# Tracing side-chain changes in an antibody Fv against a BrnT family toxin

The target, a bacterial BrnT family toxin: MRYDFEWDPVKAKQNLRKHTISFQRAATIFRDPYMVSIFDEEHDETEERWVTIGIDEHHILLVVSHTFRQYSETTCTIRIISARKATTRERKQYEEGNS

The starting Fv, numbered sequentially along each chain: VH: EVQLVQSGAEVKKPGSSVKVSCKASGGTLNNHPVSWVRQAPGQGLEWMGVILPVNGNTNYAQKFQGRVTITADESTSTAYMELSSLRSEDTAVYYCARHKGNSRVLAYWGQGTLVTVSS VL: NFMLTQPHSVSESPGKTVTISCTRSSGSIGSNKVQWYQQRPGSAPTTVIYEDDKRPSGVPDRFSGSIDSSSNSASLTISGLKTEDEADYYCQSFDYSLGSLVFGGGTKLTVL

Structure prediction before any mutation:
């Protein structure tokens, strides 16, 4: 499965200023074999919205809000909306995983 | 119930490579991490690395970085571990284990594959 | 970056209770969940405790797990020991900074 990442440059700049995390860095959590994705039905108006918890390239646990769209059998598109460091509770979610 | 069936025992010479297979039945591997763990004779369990089969993401223990390659074929529900540049100290039983959900719990274990490295 | 240390061996009589310790060398034992695996001779490991104190289906309730923050350790307790409990026992945790599973050195339980 190959992930194609996209984002709004304005939101990327705002996120970097607010959270000190670039969307380029946020994208690296999708290489984490333990990443945990939670579907967000409350915000699913016109496309699927997800929250993914994973370790980035610097070994820091991040929480990334994004969309997901499968483009082909082997390729999907992820649009990053926001990224921040995980809280203690979110670290516990990551440790437990999806069941 | 998920069962993991590994390929048979192998005898290898130093400097060669081995590739062990791990096939799931009664379930899938897809969104479940698969770890490889080895156990030298009379020794404890040693984690080698992990793969998430749905996307091919891997992480390897530093000790094996550069010598181990873990792959998966989602269509056949099979994971593979290849260890290169074999030495006598690589003689061990090699286990695959599927995680519980996406947790850090090794819930289902293969039967083990003995790899003997001798001249 | 941490190690899990277990006693090399423990022994106890049938019907008695044994506790196997698993001490974390750095960082808090409570930072990551602890699993316990049983390995009988010639067999693959099986899970007897996961996420500190939970039992998989089919594991008798005489197996229990606990965490002691003051000694920075996890413990596996087996009450009402049976001869079938004779096995090697491994604790395991996760080092999220390395993305690695960490095993203890293992404990051989002898039931005499």
């Amino acid at each position: 499965m190959r992930y194609d990442f996209e984002w709004d440059p304005v939101k990327a700049k705002q996120n970097l200023r607010k959270h000190t995390i670039s969307f380029q860095r946020a994208a690296t959590i999708f290489r984490d074999p333990y990443m945990v994705s939670i579907f967000d039905e409350e915000h699913d108006e016109t496309e699927e919205r997800w929250v993914t918890i994973g370790i980035d390239e610097h070994h820091i646990l991040l929480v990334v809000s994004h969309t997901f769209r499968q483009y082909s059998e082997t390729t999907c598109t992820i649009r990053i909306i926001s990224a921040r460091k995980a809280t203690t509770r979110e670290r516990k979610q990551y440790e437990e995983g999806n069941s | 119930e998920v069962q993991l069936v590994q390929s048979g025992a192998e005898v290898k010479k130093p400097g060669s490579s081995v590739k062990v297979s791990c096939k799931a039945s009664g379930g899938t591997l897809n969104n479940h991490p698969v770890s490889w763990v080895r156990q030298a004779p009379g020794q404890g369990l040693e984690w080698m690395g992990v793969i998430l089969p749905v996307n091919g993401n891997t992480n390897y223990a530093q000790k094996f970085q550069g010598r181990v390659t873990i792959t998966a074929d989602e269509s056949t529900s099979t994971a593979y571990m290849e260890l290169s540049s074999l030495r006598s100290e690589d003689t061990a039983v090699y286990y695959c284990a599927r995680h519980k959900g996406n947790s850090r719990v090794l819930a289902y274990w293969g039967q083990g594959t003995l790899v003997t490295v001798s001249s | 970056n941490f190690m899990l240390t277990q006693p090399h061996s423990v022994s106890e009589s049938p019907g008695k209770t044994v506790t196997i310790s698993c001490t974390r060398s750095s960082g808090s034992i409570g930072s990551n969940k602890v699993q316990w695996y049983q390995q009988r001779p010639g067999s693959a490991p099986t899970t007897v405790i996961y996420e500190d104190d939970k039992r998989p289906s089919g594991v008798p309730d005489r197996f229990s797990g606990s965490i002691d923050s003051s000694s920075n350790s996890a413990s596996l307790t087996i009450s009402g020991l049976k001869t079938e409990d004779e096995a090697d026992y491994y604790c395991q945790s996760f080092d999220y900074s390395l993305g690695s599973l960490v095993f203890g050195g293992g404990t051989k339980l002898t039931v005499l």

All structures and outcomes below were predicted by a structural model and, though plausible, have not been checked by experiment.

## 1. Heavy G101->Y and light F94->L

Together, heavy G101->Y and light F94->L were predicted to weaken binding, so the starting design remained the incumbent. Heavy G101 in CDR-H3 had only grazed target N98 and S99, while light F94 in CDR-L3 lay against target Y34 and Y94. The mutant could not be placed reliably. Either crowding by the new tyrosine or loss of aromatic packing may have been responsible.

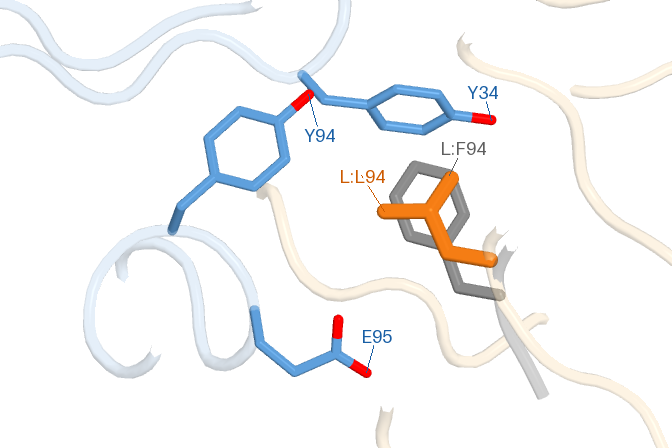
Light F94->L near target Y34, Y94 and E95, with the old side chain gray, the new one orange and target residues blue. Each close-up shows one of several predicted models, with close polar atoms joined by dashes; the text counts only contacts that most of the models share.

## 2. Heavy P33->H and heavy N57->K

Pairing heavy P33->H with heavy N57->K gave a predicted loss, and neither was kept. Heavy P33 in CDR-H1 had rested on target Y34. Heavy N57 in CDR-H2 had hydrogen-bonded to the backbone of target F30 and R31. With no dependable model of the mutant complex, the cause stayed open, although lysine could plausibly break those bonds and repel target R31.

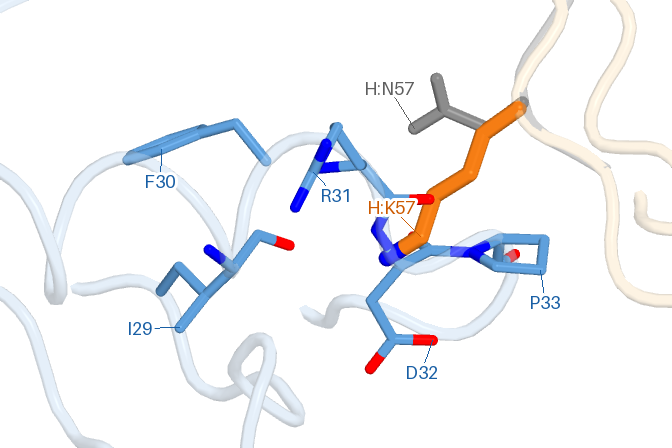
Heavy N57->K, overlaid on the earlier design's pose, beside target I29 through P33.

## 3. Light N32->S

Light N32->S, in CDR-L1, was predicted to strengthen binding greatly, and this mutant became the incumbent. Asparagine had donated a hydrogen bond to target E95, which the shorter serine scarcely reached. The contacts did not explain the gain, a reminder that a modelled hydrogen bond is not always worth preserving.

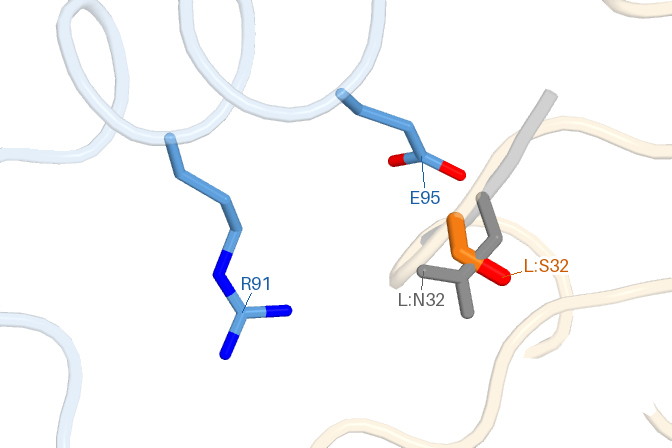
Light N32->S with target R91 and E95.

## 4. Heavy S35->N

A large predicted loss followed heavy S35->N in CDR-H1, so serine stayed. Serine had made only glancing contact with target Y34, whereas asparagine hydrogen-bonded to it. Other contacts appeared too, but heavy N102 lost its packing and hydrogen bond with target Y34, and heavy N57 came away from target P33. The larger side chain may have unsettled its neighbors.

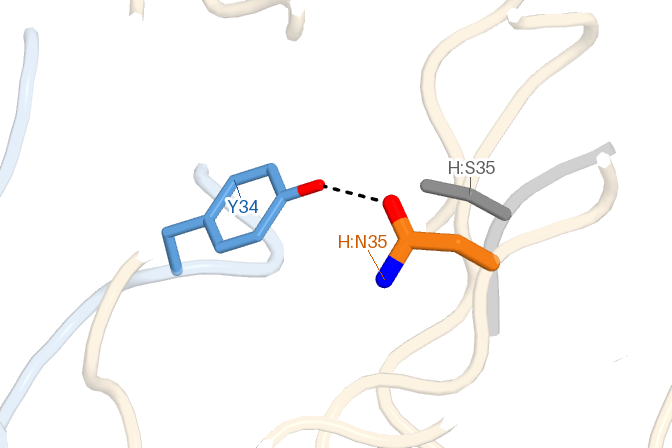
Heavy S35->N beside target Y34.

## 5. Light S97->E

Light S97->E was expected to hurt badly and was dropped. This CDR-L3 serine had bonded to target H59 through its own backbone, and the mutant had no trustworthy binding pose. Glutamate has the same backbone groups, so its bulk or charge may have disturbed how the loop sat.

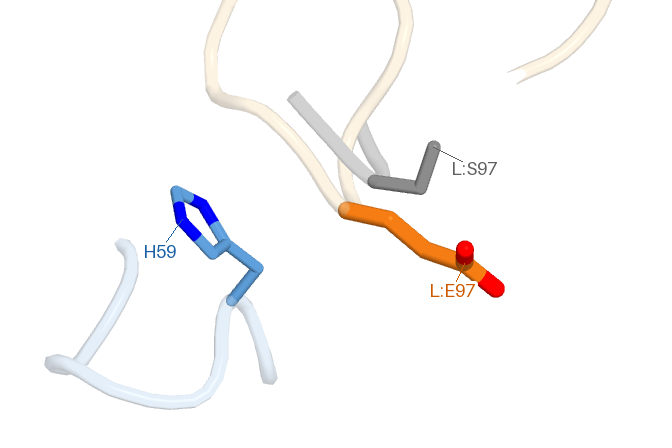
Light S97->E beside target H59.

## 6. Light S97->T and light L101->V

The mutant carrying light S97->T and light L101->V was predicted to be strongly deleterious, leaving the incumbent in place. Light S97 had supplied the backbone bond to target H59, and light L101 had just brushed target Y34. No reliable complex emerged. Both new residues branch close to the backbone and could have strained CDR-L3, but their effects could not be separated.

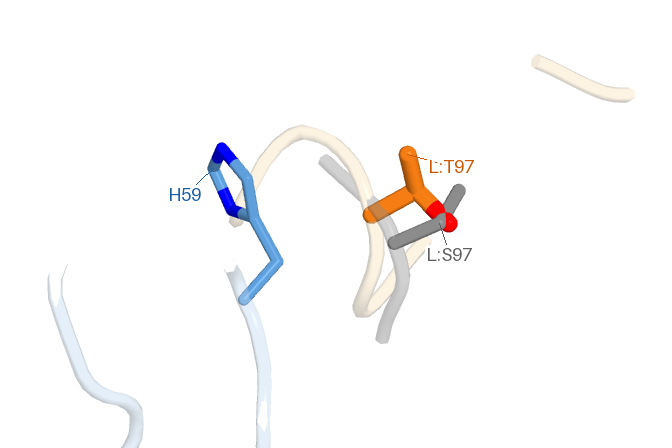
Light S97->T next to target H59.

## 7. Light G99->I

Light G99->I brought a predicted gain and was carried forward. Glycine at this CDR-L3 position had hardly met target Y34 and H59, but isoleucine nestled against target Y34 and I55. Covering that nonpolar surface probably accounted for the benefit. Meanwhile, heavy N102 exchanged its contacts with target Y34 for a hydrogen bond to the backbone of target N98.

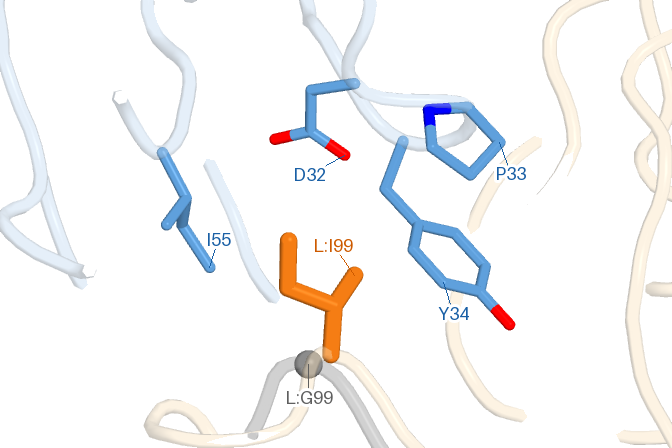
Light G99->I among target D32, P33, Y34 and I55.

## 8. Light K33->L

In CDR-L1, light K33->L was predicted to be beneficial and joined the incumbent. Both residues leaned on target E95 and bonded to it through their backbone, but lysine also put a positive charge near target K92. Leucine likely relieved that repulsion while preserving the contacts. Although target E95 and E96 make this patch look acidic, it has a basic residue too.

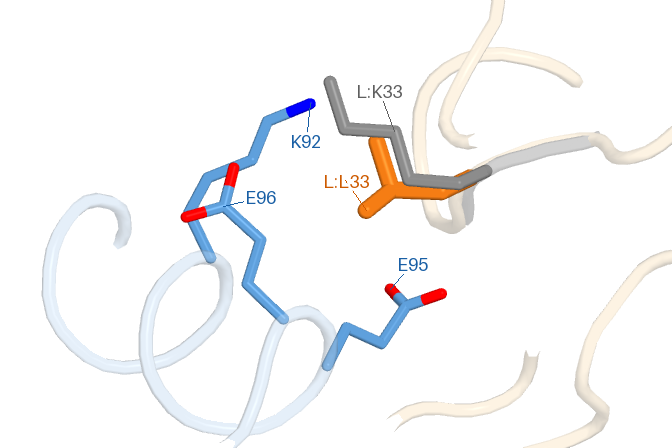
Light K33->L with target K92, E95 and E96.

## 9. Light L33->K and light F94->Y

Combining light L33->K with light F94->Y was predicted to weaken binding sharply, and both were discarded. Lysine restored the like-charge pairing with target K92. The new tyrosine hydrogen-bonded to target Y94 and still met target Y34, but it lacked phenylalanine's contact with target I55, which light Y96 also lost. The previous mutant suggested that lysine bore some of the cost, leaving the tyrosine's share uncertain.

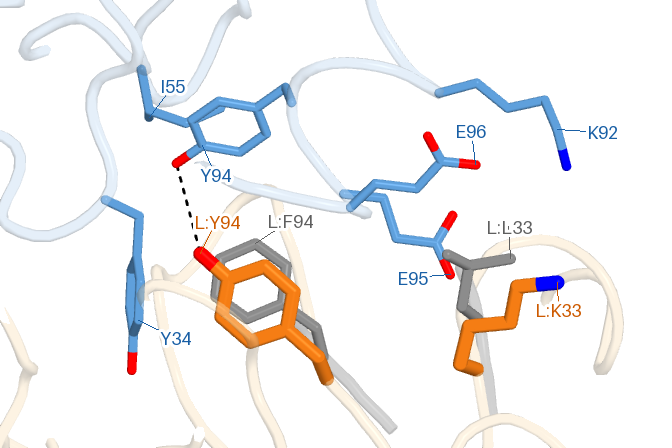
Light F94->Y and light L33->K with target Y34, I55, K92, Y94, E95 and E96.

## 10. Heavy N57->D

Heavy N57->D produced a large predicted loss and was not retained. Aspartate still lay against target R31 and P33, but the hydrogen bonds to the backbone of target F30 and R31 vanished. The two side chains have nearly the same shape, yet only asparagine can donate to a backbone carbonyl, which probably explained the difference.

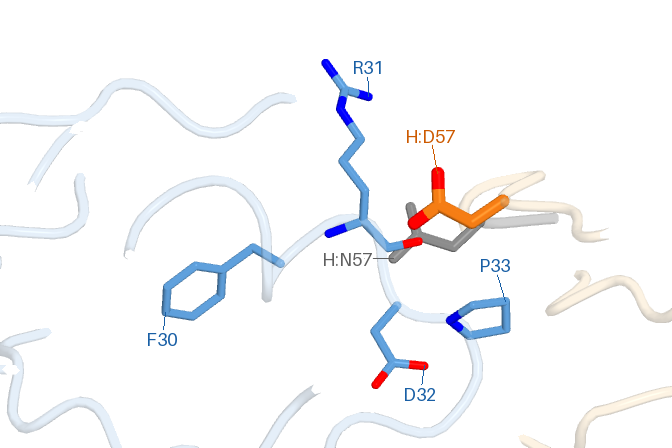
Heavy N57->D beside target F30, R31, D32 and P33.

## 11. Heavy V50->F and heavy H99->F

Heavy V50->F and heavy H99->F, made together, were expected to hurt severely, so the incumbent stood. Heavy V50 in CDR-H2 had sat against target P33 and Y34, and heavy H99 in CDR-H3 against target Y34. The mutant's position on the target was uncertain. Two phenyl rings may have overfilled the space around that tyrosine.

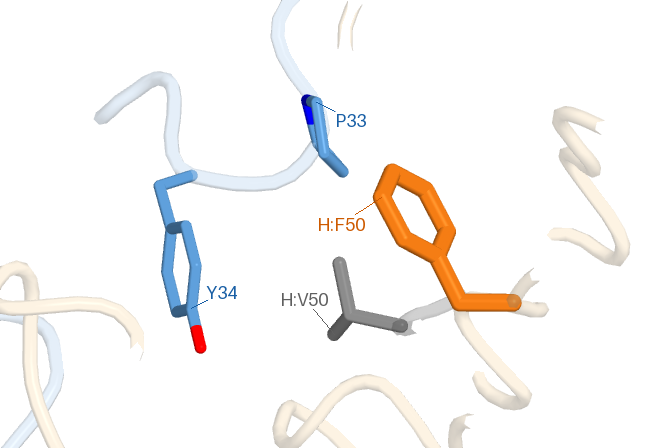
Heavy V50->F near target P33 and Y34.

## 12. Heavy L52->M and light L98->T

The pair heavy L52->M and light L98->T was expected to help, and both changes entered the incumbent. Methionine in CDR-H2 covered target P33 as leucine had, while light position 98 in CDR-L3 made no lasting target contact before or after. Heavy N59 gained contact with target P33, and heavy N57 lost its bond to the backbone of target R31. A better fit around that proline was possible, but neither change could be credited alone.

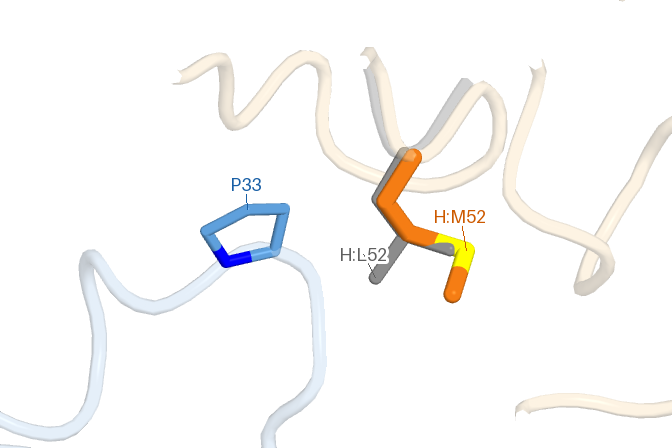
Heavy L52->M beside target P33.

## 13. Light L33->H

Light L33->H was predicted to be neutral, and leucine was kept. Histidine preserved the packing and backbone bond with target E95 and also reached target E96, while light Y96 stopped packing against target E95. These small shifts may have offset each other, or simply mattered little.

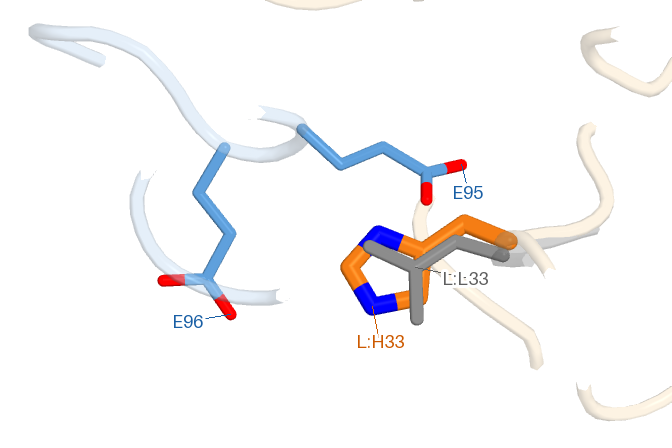
Light L33->H with target E95 and E96.

## 14. Light S97->P

Predicted binding was essentially unchanged by light S97->P, so serine remained. The backbone bond to target H59 survived, implying that the serine hydroxyl was dispensable. Set beside the predicted loss with glutamate, this suggested that the position needed a compact residue compatible with the loop's shape.

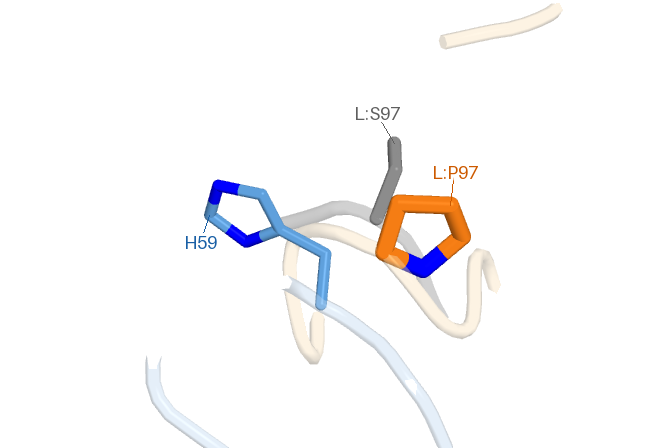
Light S97->P next to target H59.

## 15. Light L33->F

Light L33->F was expected neither to help nor to hurt, and it was not adopted. Like histidine, phenylalanine maintained the contacts with target E95 and added one with target E96. Since leucine, histidine and phenylalanine fared alike, avoiding a full positive charge seemed more important here than exact shape.

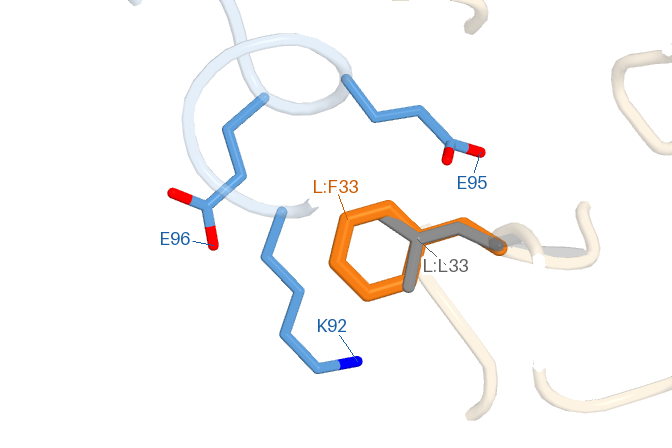
Light L33->F near target K92, E95 and E96.

## 16. Heavy H99->F and heavy K100->E

Heavy H99->F with heavy K100->E, both in CDR-H3, was predicted to be highly deleterious and was set aside. Phenylalanine did not sustain histidine's packing against target Y34, and glutamate lost lysine's faint contact with target S99. Heavy N59 also left target P33, and light S31 lost its backbone bond to target R91. Both mutants containing heavy F99 had fared poorly, which cast suspicion on it, but neither tested it alone.

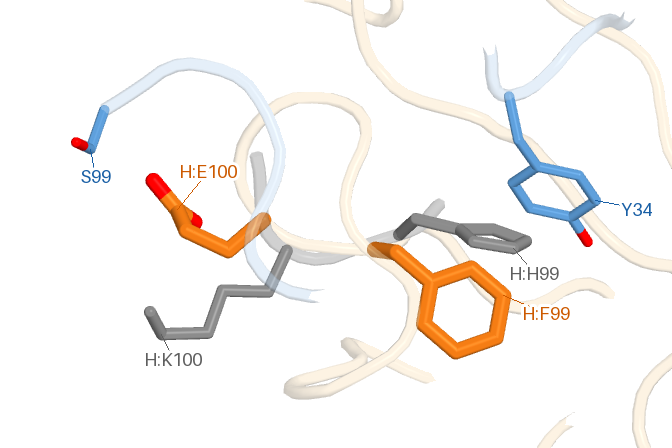
Heavy H99->F and heavy K100->E with target Y34 and S99.

## 17. Heavy R104->M

For heavy R104->M in CDR-H3, the result was a predicted loss, and arginine stayed. Methionine still lay along target Y34, Y94 and E95 and formed a backbone-to-backbone bond with the last of these. However, arginine's hydrogen bonds to the side chain and backbone of target Y94 disappeared, as did the bond between light S31 and target R91. Arginine's polar tip apparently contributed something that packing could not replace.

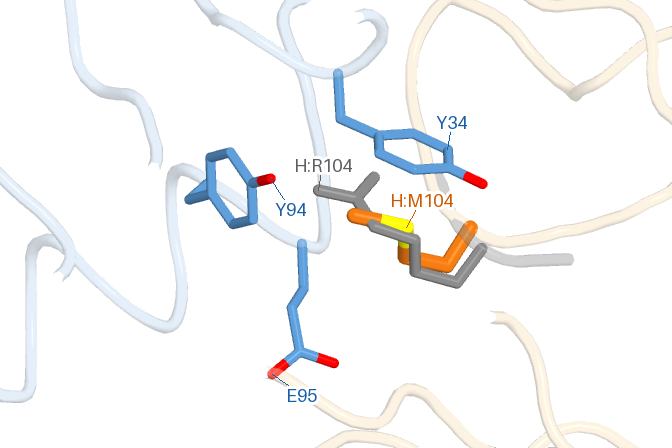
Heavy R104->M among target Y34, Y94 and E95.

## The final design and what the target favors

The best design overall was mutant 12: VH: EVQLVQSGAEVKKPGSSVKVSCKASGGTLNNHPVSWVRQAPGQGLEWMGVIMPVNGNTNYAQKFQGRVTITADESTSTAYMELSSLRSEDTAVYYCARHKGNSRVLAYWGQGTLVTVSS VL: NFMLTQPHSVSESPGKTVTISCTRSSGSIGSSLVQWYQQRPGSAPTTVIYEDDKRPSGVPDRFSGSIDSSSNSASLTISGLKTEDEADYYCQSFDYSTISLVFGGGTKLTVL

It carried light N32->S, K33->L, L98->T and G99->I, plus heavy L52->M, and was predicted to bind far better than the start.

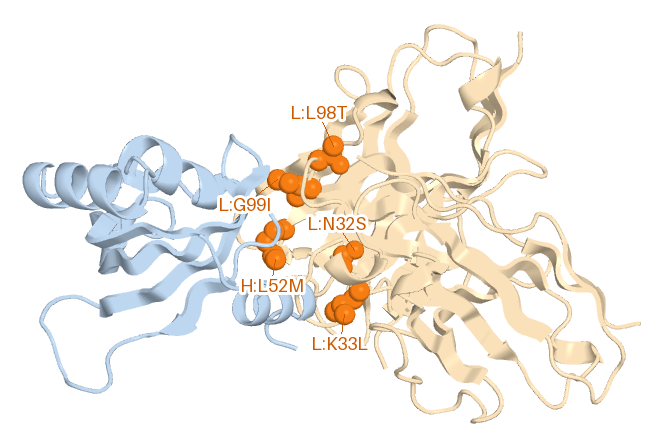
The whole final complex, with the target pale blue, the binder pale orange and side chains that differ from the start as orange spheres.

The predictions favored a close-fitting, largely nonpolar surface around target P33, Y34 and I55. Heavy P33, V50, M52 and H99 and light F94 and I99 supplied much of it. An aliphatic side chain at light 99 was preferred to glycine, whereas enlarging heavy S35 to asparagine was disfavored. So were all mutants that replaced heavy P33, V50, H99 or light F94, although those changes came only in pairs.

Around this center, the predictions favored specific polar groups: a hydrogen-bond donor such as asparagine at heavy 57, facing the backbone of target F30, and arginine at heavy 104, engaging target Y94. Light Y96 also spanned target I55, R91, Y94 and E95, but was never varied.

Elsewhere on the light chain, the modelled preferences were serine over asparagine at 32, a largely uncharged residue at 33, and serine or proline at 97 to hold the backbone against target H59. The clearest predicted liabilities among charged residues were lysine at light 33, aspartate at heavy 57 and glutamate at light 97.